Interviewer: A helix tyrosine, flanked by hydrophobic binder side chains, marks this site on a VRR-NUC domain containing protein from an uncultured Caudovirales phage.

The target: MNVKTFKKTYKKSVPKPKNAPESEANQQEIVIKYLRLAYPHALYCASAGGMRTSYLQAIKMKRTGYVKGFPDLFIYEPNQDYHGLAIEMKKEKKGVASPEQKSWQEQLRNRGYASYICKGSEEAIKVIDEYFNS

The starting nanobody, numbered sequentially: QVQLQESGGGLVQPGGSLRLSCAASGLTGIISIMSWYRQAPGKERELVATTPSLRVPPQYADSVKGRFTISRDNAKNTVSLQMNSLKPEDTAVYYCNLIRFGDNGYDDYWGQGTQVTVSS

The two are predicted to dock like this:
Amino acid sequence: MNVKTFKKTYKKSVPKPKNAPESEANQQEIVIKYLRLAYPHALYCASAGGMRTSYLQAIKMKRTGYVKGFPDLFIYEPNQDYHGLAIEMKKEKKGVASPEQKSWQEQLRNRGYASYICKGSEEAIKVIDEYFNS
Amino acid sequence: QVQLQESGGGLVQPGGSLRLSCAASGLTGIISIMSWYRQAPGKERELVATTPSLRVPPQYADSVKGRFTISRDNAKNTVSLQMNSLKPEDTAVYYCNLIRFGDNGYDDYWGQGTQVTVSS
């Protein structure tokens, strides 16, 4: 497939024309874009716990080890002070962590992990930058 | 209204050096990543070097490591690419890129490009 054919095919079947990364991407997508570019060797994974699931799927997740309130993003890179970094993403207007989220933060901190609730992508990016450069 | 302006391209013999510069205007107190890309005739545009911030080490394509050095002046919002030991394979249009990050998304900005030609 040459460049012209590839671009033409892309135009017809662009999977996310309304969710362009440069506009109204959700807060976590913005953070991940930054993380991939700024720290391309960092080991991370996002939690699937906030995704929409069926009743049967939710039961199976719990039975296979998902625990309610697990952070949205976990960075498995140690720094001088901590074993890793957990980030819970919140929209700017909603700053209240659930009881389960607060419990996760406390338990992680007691075990030597950094854990933050970040209101928006800018705050999360600043936390990530400080974590990697502290 | 971010604008990028490249300079420093030209014709040079193999083994020579060039220094590219890119000035960004319209930026204040924002999170951004600045990079150099290049596109040779008939090829896809490729990343050459990137510098996310002064606190994050620069990254380079394997083909230019040890020969090219990217540097960034955050006070002037400028990025430079020192290109040493140039080879004919380095012949391309070089583009400055800036990605701005904010709570409402991220945006790409591109310069118009500057030609680098390495030929005897």

How do they meet?

Designer: The tyrosine is target Y34, touched by binder I31 and I33 in CDR1 and F101 in CDR3. CDR2 covers target A38 to P40, while binder G102 and D103 hydrogen-bond around target S121. All structures and binding effects here are computed, not measured, and may be mistaken.

Interviewer: Call the best design so far the template. What is expected of G102H/D103T?

Designer: Likely much impaired. In CDR3, H102 keeps the backbone bond to target S121. T103 bonds to target E122 but loses aspartate's bonds to S121 and the E122 backbone. Losing that grip may be the cause, though neither replacement is isolated.

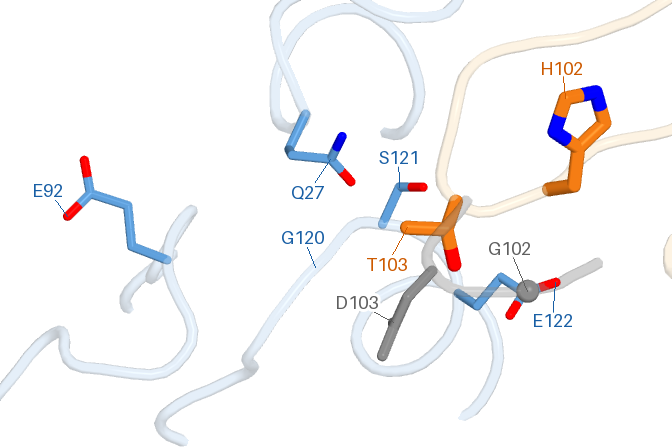
G102H/D103T, with old side chains gray, new ones orange, and target residues including Q27, S121 and E122 blue. Dashes in these pictures mark polar contacts in a single prediction; the description keeps to bonds found in a majority of the models.

Interviewer: Does the G102N/N104R mutant show enhanced affinity?

Designer: No, it is predicted to be comparable. N102 keeps the bond to target S121 and leans on E122, while R104 reaches target P21. These added contacts bring no evident net benefit, so the template stays.

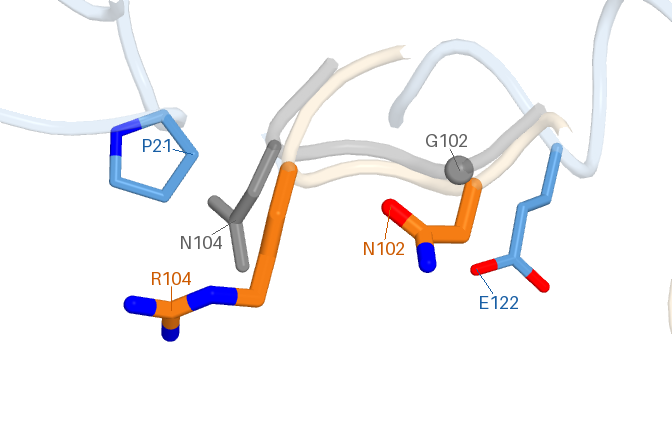
G102N/N104R beside target P21 and E122.

Interviewer: I31L/I33L: good idea or bad for binding?

Designer: Bad; predicted binding drops. L33 keeps the same neighbours, but L31 loses target Y34. Leucine branches farther from the backbone than isoleucine and may fit the ring less well.

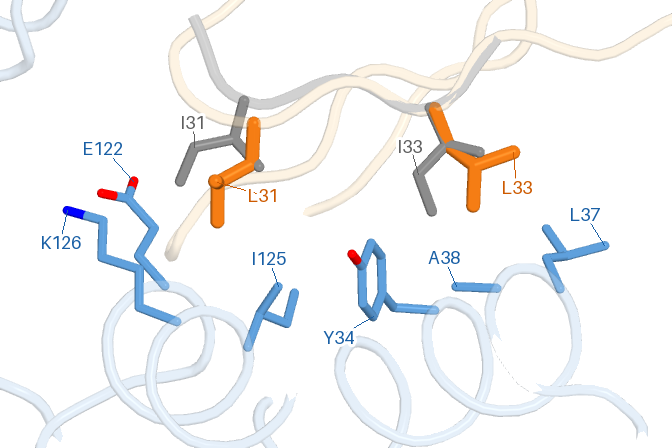
I31L/I33L with target Y34, L37, A38 and I125.

Interviewer: True or false: I31V/F101W/G102N/G105A would boost affinity.

Designer: False; expected affinity falls sharply. The mutant cannot be placed reliably, so its contacts are unknown. Shrinking binder I31 while enlarging F101 might spoil their shared fit against target Y34 and I125.

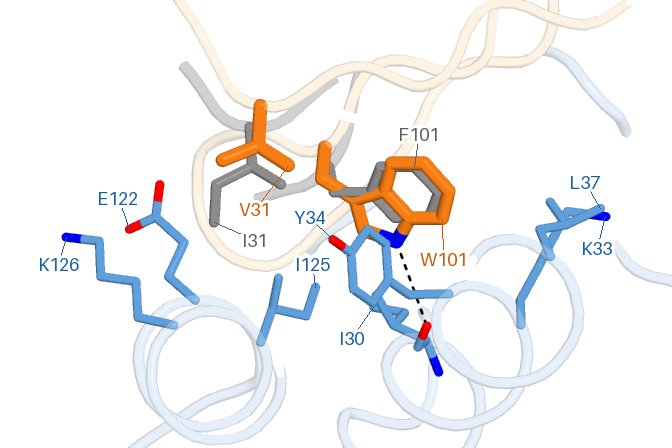
I31V/F101W with target K33, Y34 and I125.

Interviewer: Would S32V/D103N/D107Y/D108E bind weaker or stronger?

Designer: Stronger, by prediction, and it becomes the template. Neutral N103 keeps the bonds to target S121 and E122, removes a negative charge beside E122 and adds a bond to target E92. Binder Y107 only grazes target P15, K16 and K18, and binder V32 and E108 make no lasting contact. Asparagine plausibly suits this acidic patch, but the credit belongs to the set.

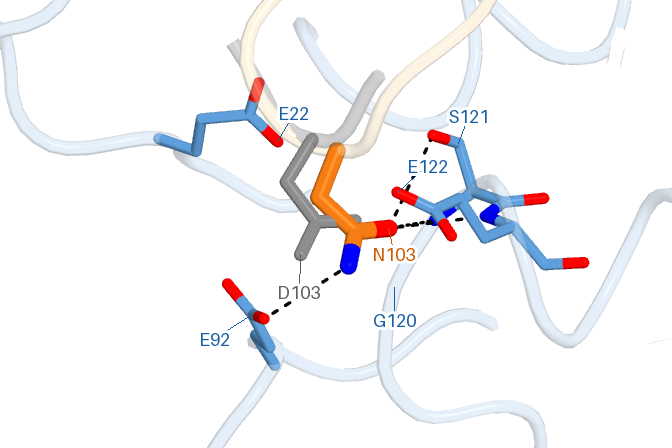
D103N with target E92, G120, S121 and E122.

Interviewer: True or false: V56H/Y107E makes it a weaker binder.

Designer: True, it is predicted to weaken. H56 in CDR2 still rests on target Y39, while E107 loses tyrosine's faint contacts. A more polar residue against Y39, or that loss in CDR3, could be responsible.

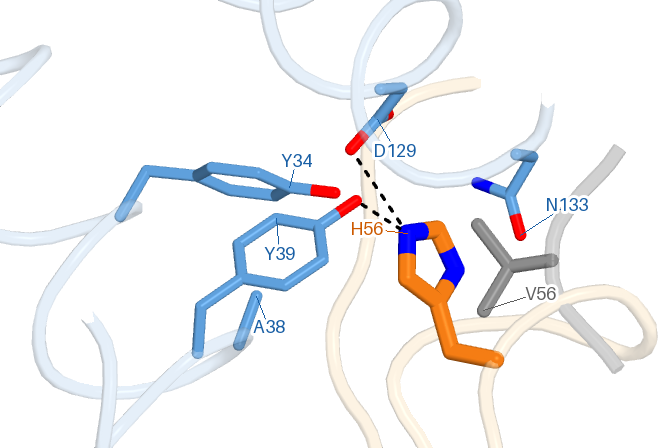
V56H with target A38, Y39 and N133.

Interviewer: What is the expected outcome of S53D/V56F/I99Q/E108I?

Designer: Likely far worse than the template. In CDR2, D53 puts a negative charge near target D129, which serine merely brushed. F56 retains target Y39, Q99 settles against target L37, and I108 stays unengaged. Repulsion is a reasonable suspect, but unproven.

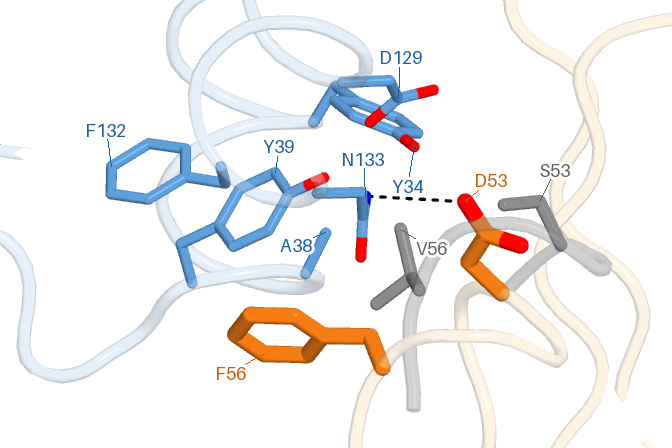
S53D/V56F with target Y39 and D129.

Interviewer: Does I33V/F101R/G102P/E108D enhance affinity?

Designer: No, predicted affinity is greatly diminished, and no dependable arrangement emerges. Arginine brings charge where binder F101 met target K33, Y34 and I125. Proline constrains the backbone that bonded to target S121. Either could disrupt CDR3.

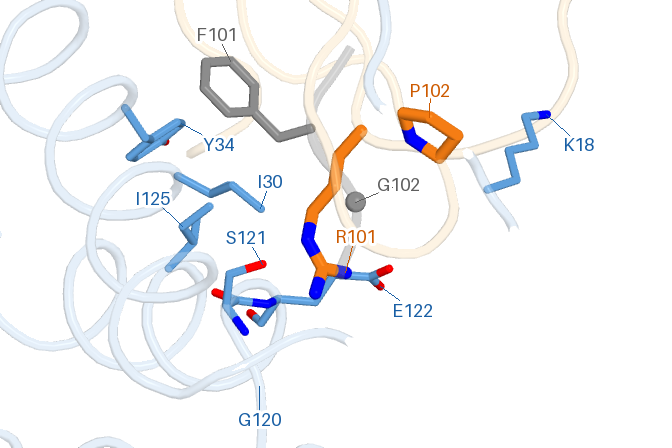
F101R/G102P laid onto the template's pose, with target Y34, S121 and I125.

Interviewer: Is Q59W/N103H/N104D/G105I a good idea or a bad one?

Designer: Bad; computed binding drops steeply, leaving the binder's position uncertain. In the template, Q59 touches target A38 and P40, and N103 bonds to target E92, S121 and E122. Histidine may not reproduce that network, though the other replacements could also hurt.

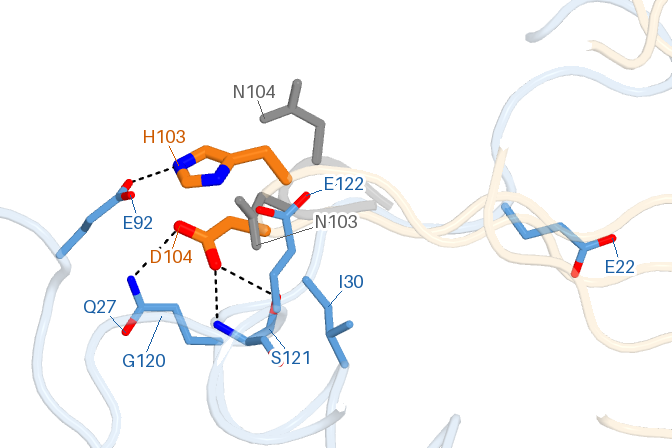
N103H/N104D with target Q27, E92, S121 and E122.

Interviewer: True or false: N103D/N104K would raise affinity.

Designer: False; modelled affinity stays level, and the template stands. D103 keeps the bonds to target S121 and E122, but loses target E92 and restores the like-charge pairing. K104 skims target S23 to A25 and I30. Either lysine compensates, or asparagine's advantage at 103 is small.

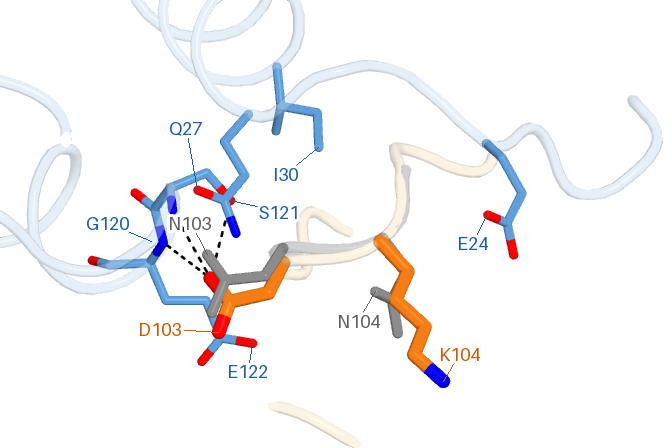
N103D/N104K with target E24, S121 and E122.

Interviewer: Weaker or stronger with I99V/G102D/G105L/Y106L?

Designer: Much weaker, the prediction says. D102 loses the bond to target S121, and binder N103 lets go of target E92. L106 retains target I30 and K33, while V99 and L105 meet target L37 and A20 respectively. Replacing both flexible glycines may distort the loop more than the new contacts can repay.

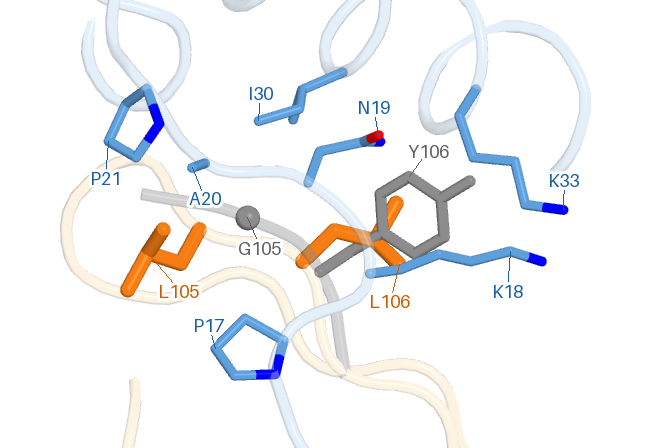
G105L/Y106L with target A20, I30 and K33.

Interviewer: True or false: Q59I/G102N weakens binding.

Designer: False; it is predicted to bind more strongly and becomes the template. I59 in CDR2 gives up glutamine's bond to the target A38 backbone but stays against P40, whose nonpolar ring may suit isoleucine. N102 keeps its bond to target S121, and binder N103 gains a backbone bond to target Q27. Either replacement could be helping.

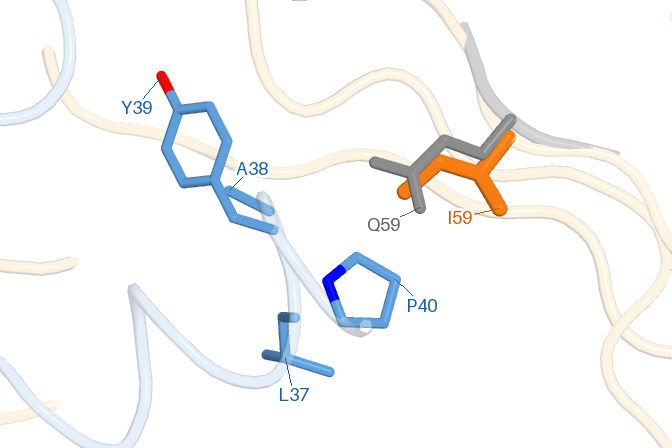
Q59I with target A38, Y39 and P40.

Interviewer: How should N102D/N104R compare with the template?

Designer: Likely comparable, so it is not kept. D102 holds the backbone bond to target S121, which may be why its side chain can vary. R104 trades a glancing touch of target I30 for contact with P21, again without evident gain.

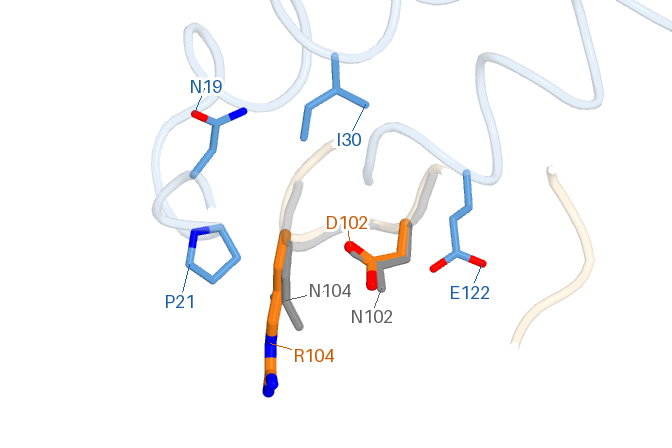
N102D/N104R with target P21, I30 and E122.

Interviewer: Does the I33L/P52V mutant have higher affinity?

Designer: No, predicted affinity is far lower. L33 keeps target Y34 and L37 and adds A38, which V52 touches as proline did. The contacts don't explain the drop; side-chain shape or proline's rigidity may matter.

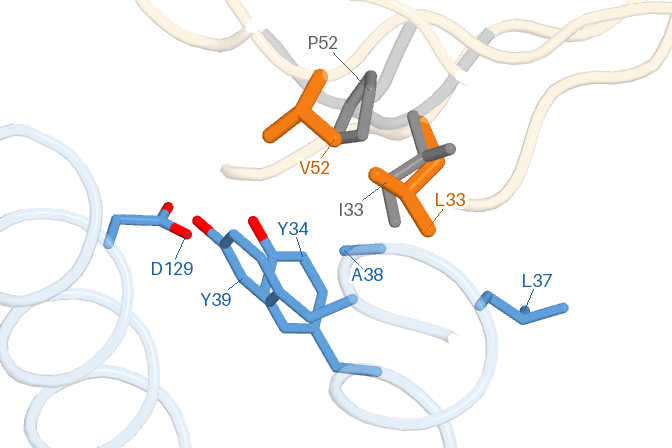
I33L/P52V with target Y34, L37 and A38.

Interviewer: And I33V/P52T/I99V/F101Y, good idea or bad?

Designer: Bad; expected binding falls a long way. V33 and Y101 keep their predecessors' partners and V99 meets target L37, but T52 has only a loose touch on target Y34 and A38. Losing proline, or adding hydroxyls to this largely nonpolar patch, may be costly.

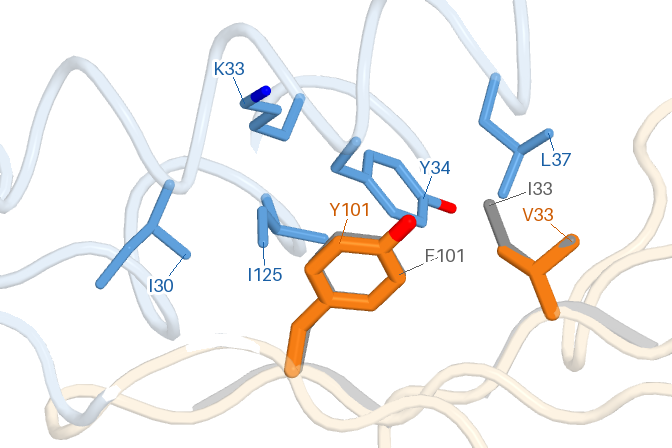
I33V/F101Y with target K33, Y34, L37 and I125.

Interviewer: True or false: F101Q/N102K would boost affinity.

Designer: False; computed affinity plunges, with no trustworthy placement. Glutamine removes the ring that lay against target K33, Y34 and I125, probably a serious loss, although lysine at the position bonding to target S121 may contribute.

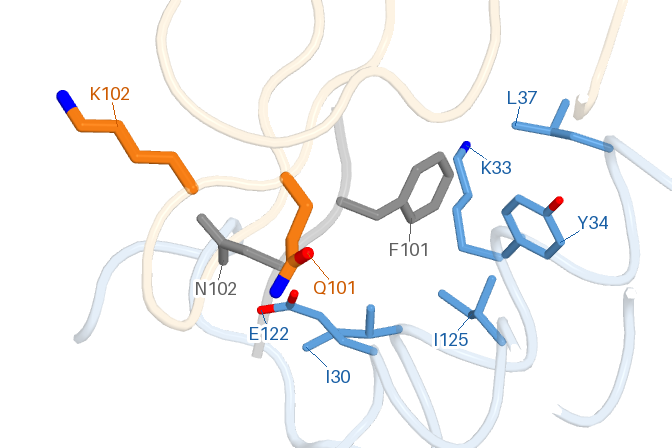
F101Q/N102K laid onto the template's pose, with target K33, Y34 and I125.

Interviewer: Which design comes out best?

Designer: The one carrying S32V/Q59I/G102N/D103N/D107Y/D108E, predicted to bind far better than the start, with a confidently modelled interface.

Its sequence: QVQLQESGGGLVQPGGSLRLSCAASGLTGIIVIMSWYRQAPGKERELVATTPSLRVPPIYADSVKGRFTISRDNAKNTVSLQMNSLKPEDTAVYYCNLIRFNNNGYYEYWGQGTQVTVSS

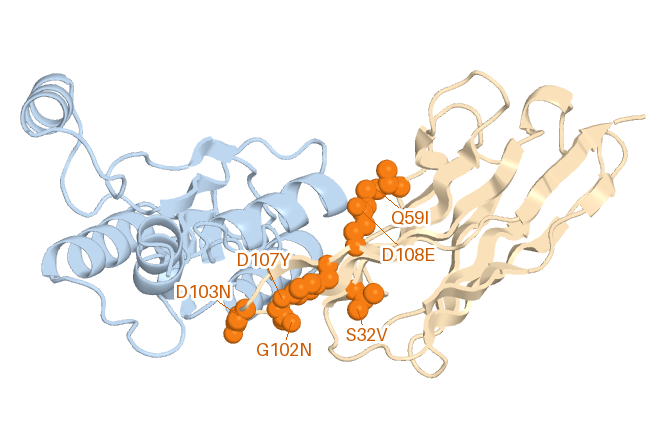
The final complex, with the target pale blue, the binder pale orange and side chains that differ from the start as orange spheres.

Interviewer: So what does this target want from a binder?

Designer: The predictions favor a closely fitted hydrophobic group around target Y34: binder I31, I33 and F101. Beside it, binder Y106 covers target I30 and K33. In CDR2 they favor nonpolar P52, V56 and I59 along target A38, Y39 and P40, with binder R55 forming a salt bridge to target E130. At binder 103 they favor asparagine or aspartate, able to hydrogen-bond to the target backbone at S121 and E122, while binder 102 and 104 allow some variety.

They argue against an acid facing target D129, and against replacing binder I31, I33, P52, F101 or G105, even conservatively. Those replacements all came in combinations, so each individual warning is an inference.